The target was a DUF433 domain-containing protein.

Target sequence: MNKRTQLLEVIAALPEELVDQALNYVQMLQHPIQITPGVCGGQARIRNTRIPLWTLVSYRQQGAPDEELLANYPGLTAEDLSAAWHYYEQNPEQIDQEIAQDDLV

Starting minibinder sequence: MSEEEKELLDEVDEYVRIAEEKGDFAPLDDLYTEIKFLIIRIKKSGKDEERRLKNIRKILEKLKKRYEKTKNPKIKKRMKRYIKKLEKLIDQ

Structure prediction before any mutation:
């Protein structure tokens, strides 16, 4: 039996009360950066946290090293920051616009 | 007061407590973002704007009271910045 078929069978047998948690874990594996309407204003965020990506990028642009970011966001890992920087490299206009909108506030 | 406004009002104390205990900016970023976009939606809608912004000012006043009692310097500094930005946004 291949791994994909085995995974589908495990999911199909999950007790109903665990389904939401399992879905969340799978979504995080596929998309370390999440966009959900109504969470963080619909802005990109780290996994299932409420930390907007633009906040981390803005902090870094002001000169904060990864060590400082991890100290001020103890729920994050170095892998989370790597994913955030990669996402920014792929979506610079989106994140720059979000930063600029907050600066006007 | 809407359910969203009541929820934010109730959450201020808990979120600030968590932020201060853990030295964690995330709960403050969350509160700021939720309040910011609520203000934006209220102003974009225009419906009951004065009444709804008065309710937002109550939430902000609670945040200011927590700020005065906050002792962790980095948390206090971040709260001050967000309070200032929210005040500016309300007054625009």

Every complex described here was modeled, and every binding outcome was a prediction from those models, not a measurement.

## Variant 1: positions 13, 33 and 78

The binder replacements D13P, T33G and R78K were together predicted to be beneficial. In helix 2, T33G removed a side chain that had rested against target C40. In helix 4, R78K exchanged a hydrogen bond to target Y73 for one to target Y59. Position 13, in helix 1, had no lasting target contact in either form. No single replacement could be credited, and all three were carried forward as the current lead.

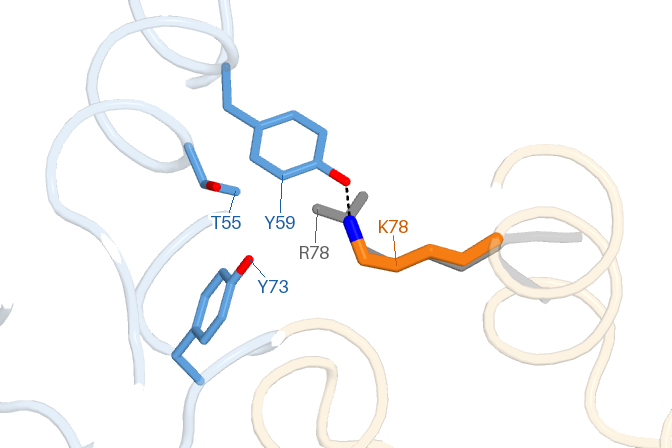
R78K near target T55, Y59 and Y73, with the old side chain in gray, the new one in orange and target residues in blue. In every panel, a dashed line is a polar contact in that particular model; only those that persist from model to model count as bonds in the text.

## Variant 2: position 48

D48N ranked lower than the current lead and was dropped. It removed a negative charge from a binder loop, but neither aspartate nor asparagine engaged the target steadily, so the contacts offered no explanation.

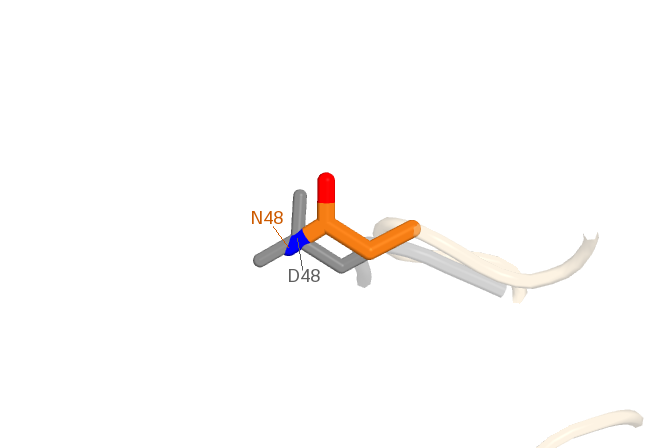
D48N, with no target residue near enough to draw.

## Variant 3: positions 29, 88 and 92

Combining D29A, K88N and Q92I was predicted to be strongly deleterious, and the binder could not be placed reliably. Binder D29, in helix 2, had both packed against and hydrogen-bonded to target Y73, and alanine had no polar side chain to offer. Binder K88 had rested on target V105, while the terminal Q92 had only grazed the target. Losing D29 was a plausible cause, though not an isolated one.

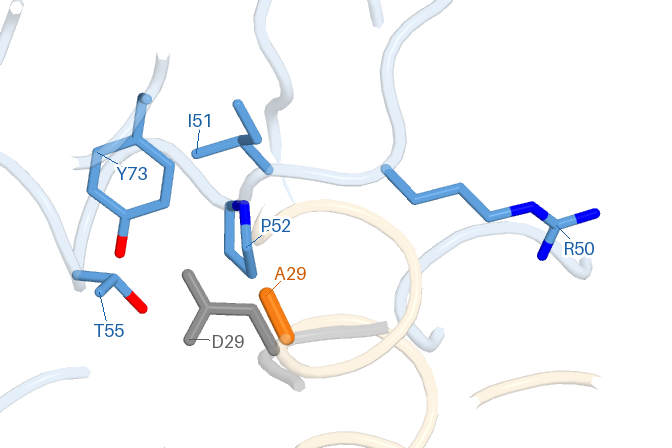
D29A with target R50, I51, P52, T55 and Y73.

## Variant 4: positions 23 and 25

G23N with F25L ranked far lower and gave no trustworthy binding arrangement. Binder F25, at the start of helix 2, had nestled against target Y59, N72 and Y73, with a hydrogen bond between its backbone and that of N72. Leucine may have fitted this aromatic patch poorly, although replacing the flexible glycine in the preceding binder loop could also have mattered.

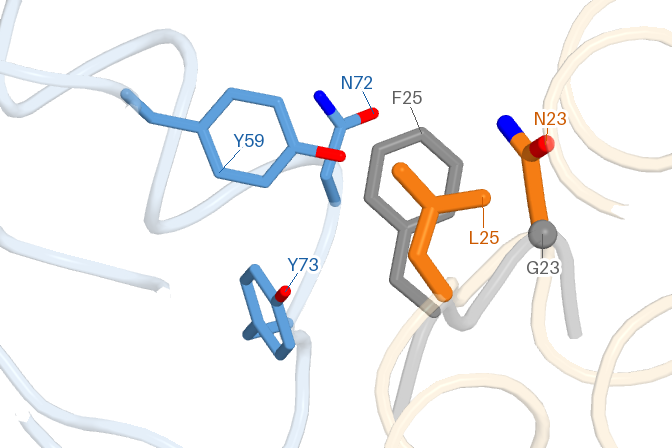
F25L and G23N, overlaid on the earlier pose, with target Y59, N72 and Y73.

## Variant 5: positions 34 and 37

E34N and F37D, both in helix 2, ranked higher and entered the current lead. Binder E34 had formed a salt bridge with target R50, whereas the shorter N34 hydrogen-bonded to the backbone of target G38 and G41. Binder F37 had covered target C40, G41 and Q43, and D37 kept only G41.

Nearby, binder D30 gained a hydrogen bond to the target C40 backbone, binder D29 gained packing against target P52, and binder A26 shifted from target I51 to R50. Together, the smaller polar residues seemed to suit the exposed backbone of the target's glycine-rich loop.

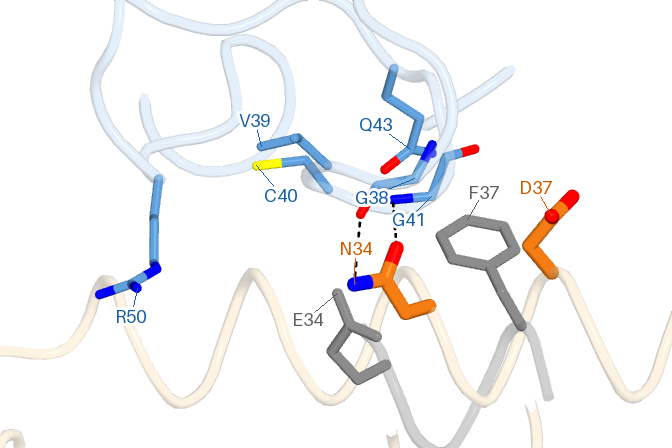
E34N and F37D with target G38, V39, C40, G41, Q43 and R50.

## Variant 6: positions 23, 37 and 85

The prediction for G23N, D37Y and K85L was strongly deleterious. The binder sat differently, with its Y37 against target T55 and Y59 and hydrogen-bonded to target S58 and the Y59 backbone. K85L, in helix 4, lost a salt bridge to target D102 and packing against D102 and V105, while binder N23 made no stable contact. Tyrosine's new contacts belonged to another binding arrangement, so they were not simple additions to the old interface.

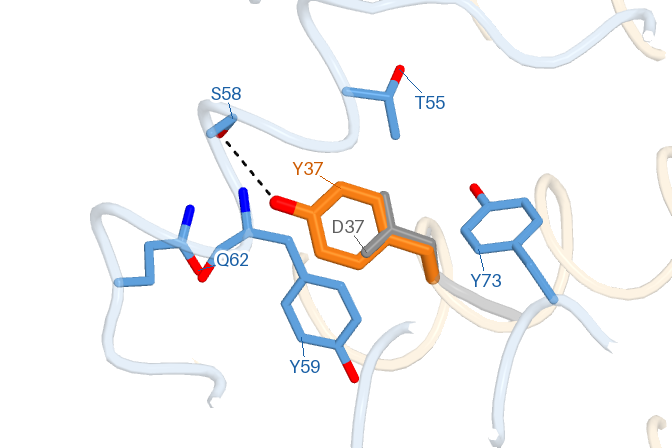
D37Y with target T55, S58, Y59, Q62 and Y73, the earlier binder overlaid on the new pose.

## Variant 7: positions 33 and 81

G33A and R81K together ranked lower. The added methyl group of binder A33 pressed against target C40, which glycine had only brushed. R81K lost a faint contact with target D102, and binder K85 stopped packing there too. Position 33 may have needed to leave room for the target loop, but the two effects were not separated.

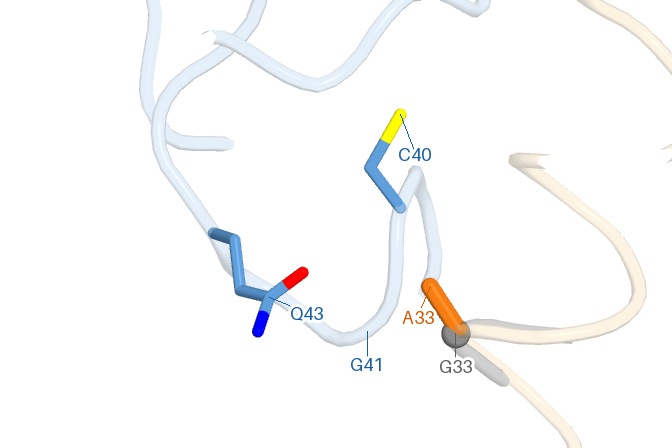
G33A beside target C40, G41 and Q43.

## Variant 8: positions 37, 81 and 88

D37A, R81N and K88R were predicted to be neutral and were not kept. Binder A37 only skimmed target G41, and binder N81 lost the marginal contact with target D102. Binder R88 packed against target V105 while binder L89 ceased to. Unless opposing effects canceled, neither D37 nor R81 of the binder contributed much.

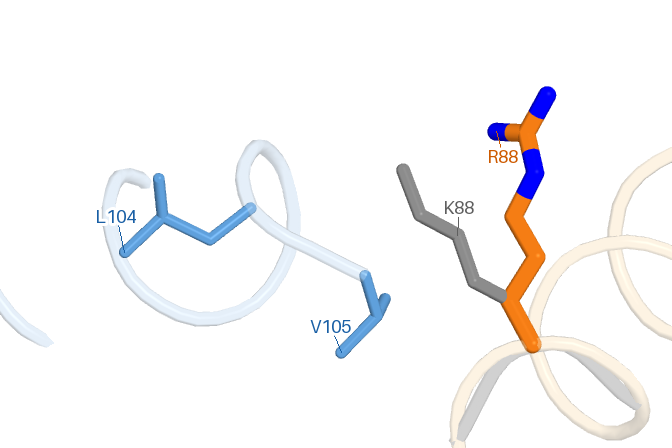
K88R beside target L104 and V105.

## Variant 9: positions 27 and 78

With P27A and K78R, the design ranked far lower. Binder R78 hydrogen-bonded to target Y59 and Y73 and lay against Y59, where lysine had only bonded to Y59. Elsewhere, binder N34 lost its bond to target G38, and binder K85 its packing on target D102. Position 27 had no steady target contact, but its proline may have shaped the start of helix 2. Either replacement could have unsettled the wider fit.

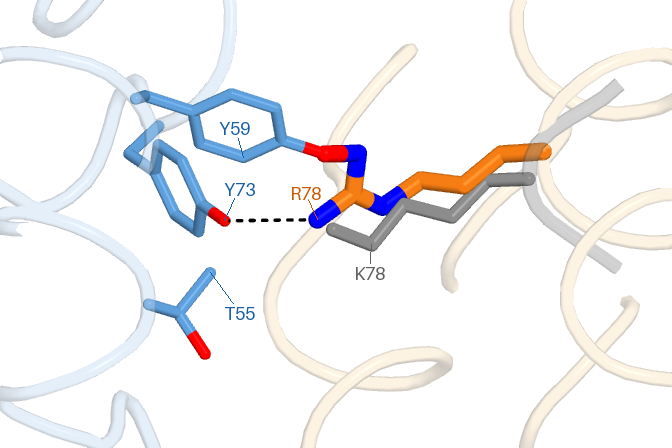
K78R with target T55, Y59 and Y73.

## Variant 10: positions 34 and 74

Pairing N34Y with K74H was predicted to be strongly deleterious. N34Y erased the hydrogen bonds to target G38 and G41, and K74H, in helix 4, erased one to target N72. The contacts that binder D29 and D30 had gained in variant 5 also disappeared. A tyrosine ring was perhaps too large to take asparagine's place beside the target loop.

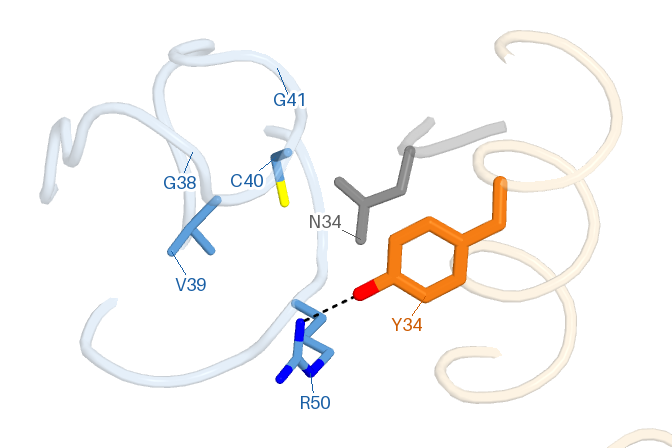
N34Y with target G38, V39, C40, G41 and R50.

## Variant 11: position 25

F25V alone ranked far lower. Valine still reached target Y73 but lost the packing on target Y59 and N72, along with the backbone hydrogen bond. Binder D29 stopped packing on target Y73, and binder K74 lost its bond to target N72, although binder K36 newly touched target Q101. The phenyl ring appeared to be an anchor that also positioned its neighbors, a role the short, branched valine could not fill.

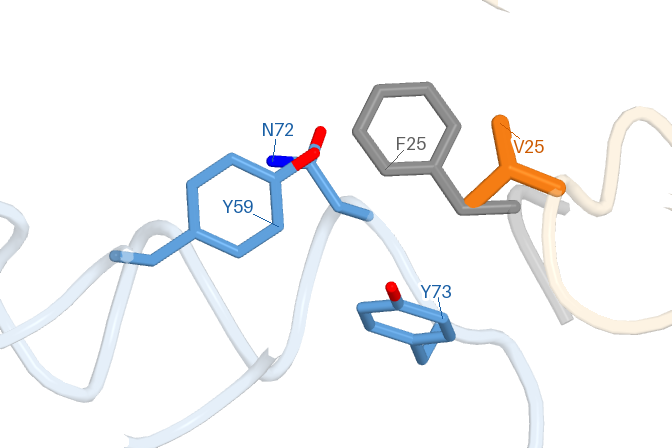
F25V with target Y59, N72 and Y73.

## Variant 12: position 78

K78N was predicted to be deleterious. Asparagine retained the hydrogen bond to target Y59, and new ones linked binder K74 to the target A71 backbone and binder R81 to target Y59. These contacts did not explain the result. Lysine's length or charge may have mattered.

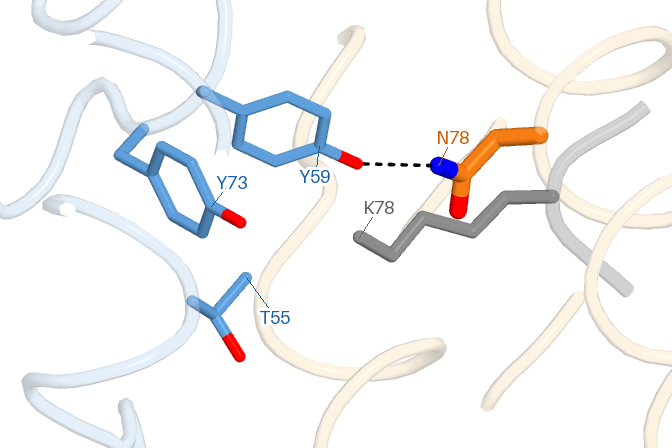
K78N with target T55, Y59 and Y73.

## Variant 13: positions 22, 29 and 92

The variant carrying K22F, D29L and Q92V ranked far lower, and its placement on the target was uncertain. Binder K22 and Q92 had made only glancing contacts, whereas binder D29 had sat against target P52 and Y73 and hydrogen-bonded to the latter. Leucine, similarly branched but nonpolar, could not supply that bond, making D29L the likeliest cause.

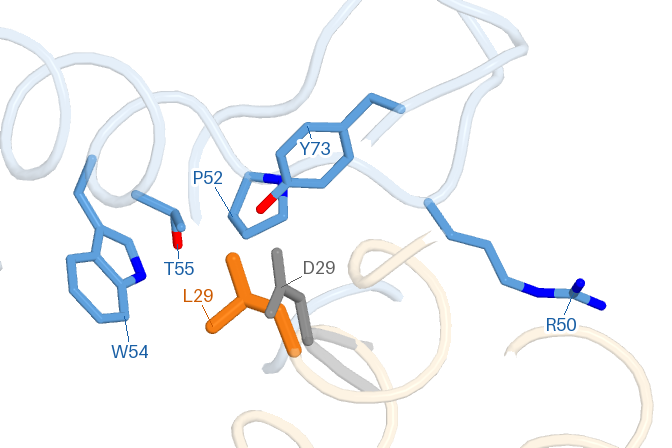
D29L, overlaid on the earlier pose, with target R50, P52, W54, T55 and Y73.

## Variant 14: positions 33, 34 and 91

G33I, N34D and D91E were jointly predicted to be strongly deleterious. Binder I33 packed against target C40 and P52. Binder D34 formed a salt bridge with target R50 but lost the bonds to target G38 and G41, and binder D30 lost its bond to target C40. Position 91 remained without a steady contact. Isoleucine may have held helix 2 off the loop, and aspartate lacked asparagine's hydrogen-bond-donating amide.

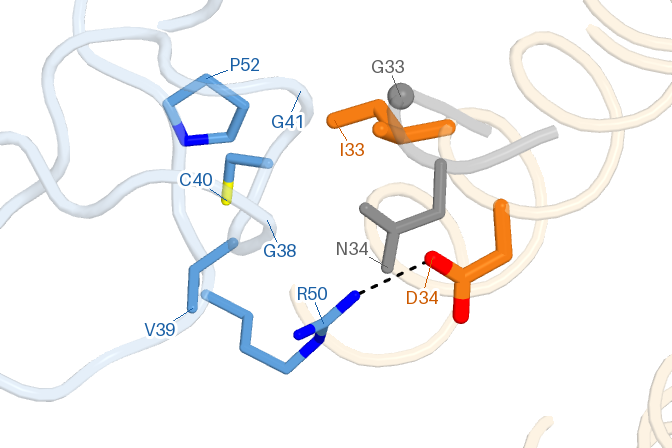
G33I and N34D with target G38, V39, C40, G41, R50 and P52.

## Variant 15: positions 15, 37 and 89

Y15R, D37L and L89F ranked far lower as a set. Binder Y15, in helix 1, had leaned on target R50, so arginine there brought two positive charges together. Binder L37 still met target G41, while L89F gave up target V105 for a light touch on target L104. Charge repulsion probably contributed, though it was not tested alone.

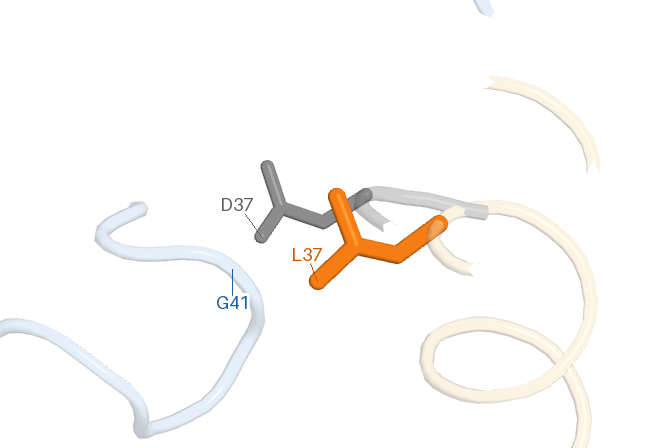
D37L beside target G41.

## Variant 16: position 74

K74N was predicted to be neutral, leaving the current lead unchanged. The hydrogen bond to target N72 dwindled to a slight contact. That bond therefore seemed dispensable, which pointed toward N34Y as the main problem in variant 10.

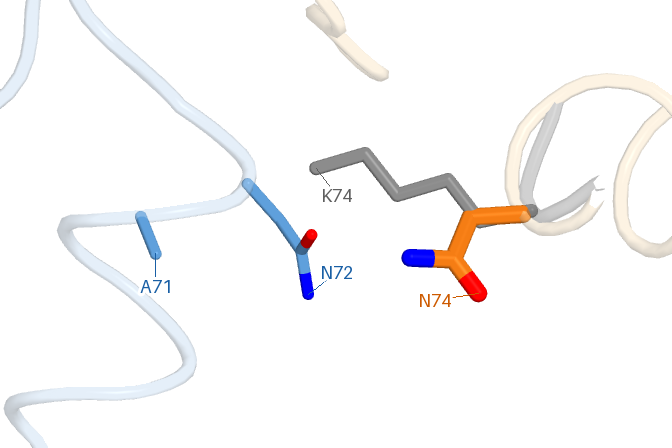
K74N beside target A71 and N72.

## Variant 17: positions 24, 29 and 32

For D24T, D29I and Y32F, the predicted effect was strongly deleterious, and no dependable complex emerged. Binder loop residue D24 had rested on target P74, and binder Y32 had hydrogen-bonded to target D102. Isoleucine could not reproduce the bond from binder D29 to target Y73. Alanine, leucine and isoleucine at position 29 had all accompanied uncertain placement, implicating the aspartate, though always alongside other replacements.

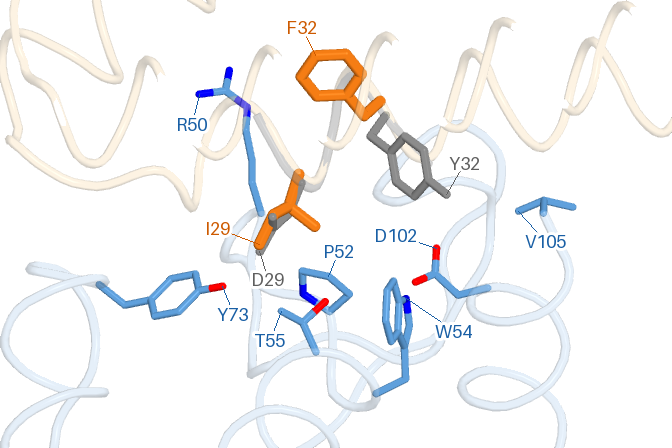
D29I and Y32F, overlaid on the earlier pose, with target residues including P52, Y73 and D102.

## Variant 18: position 15

Y15D ranked higher and became part of the current lead. Where tyrosine had packed against target R50, aspartate formed a salt bridge with it. Because this replacement stood alone, the predicted gain could be assigned to it. Charge complementarity was the likely reason, consistent with the opposite outcome for the variant containing Y15R.

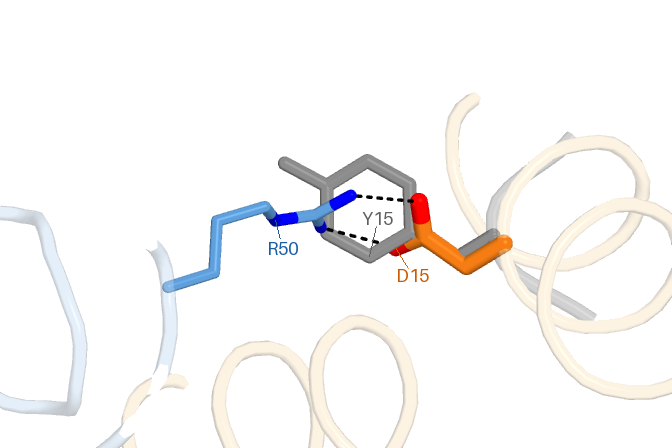
Y15D beside target R50.

## Variant 19: position 32

Y32R, in helix 2, was predicted to be deleterious. Arginine replaced the hydrogen bond to target D102 with a salt bridge and added packing on target W54, while binder K36 bonded to the target Q101 backbone. However, binder K85 lost its own salt bridge to target D102, and binder K85 and L89 both left target V105. Arginine may have competed with K85, loosening helix 4's hold on the target's C-terminus.

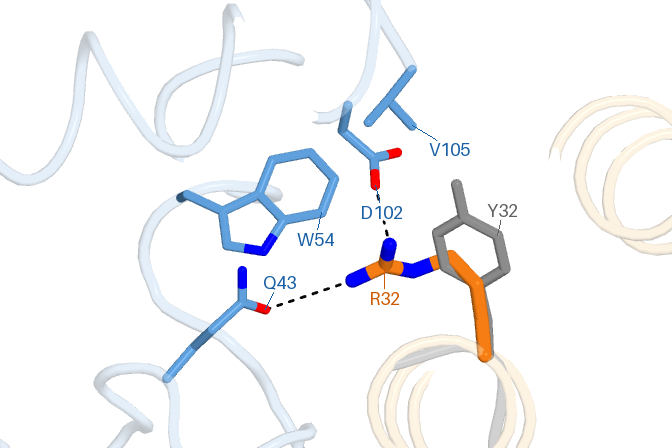
Y32R with target Q43, W54, D102 and V105.

## The final design

Variant 18 was the best overall and ranked far higher than the starting binder. It carried D13P, Y15D, T33G, E34N, F37D and R78K, and its interface was modeled with confidence.

Final sequence: MSEEEKELLDEVPEDVRIAEEKGDFAPLDDLYGNIKDLIIRIKKSGKDEERRLKNIRKILEKLKKRYEKTKNPKIKKKMKRYIKKLEKLIDQ

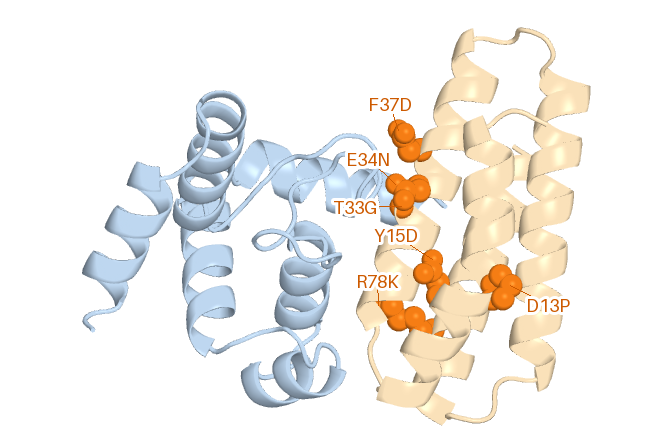
The whole final complex, with the target in pale blue, the binder in pale orange and side chains that differ from the start as orange spheres.

The predictions favored a binder centered on helix 2, with aromatic F25 against target Y59, N72 and Y73 and, probably, D29 hydrogen-bonded to target Y73. Beside the target's G38–G41 loop, they favored binder G33, N34 and a small residue at 37, although that evidence came from combined replacements. Target R50 was best met by acidic side chains, binder D15 alongside the original D30. Lysine was preferred at binder position 78, facing target Y59, while binder Y32, K36, K85 and L89 supplied polar and nonpolar partners for target D102 and V105.

The predictions disfavored shrinking binder F25, nonpolar residues at 29, bulk at 33, 34 or 37, and arginine at 15 or 32. Extra contacts at one position generally did not help when established ones were lost elsewhere.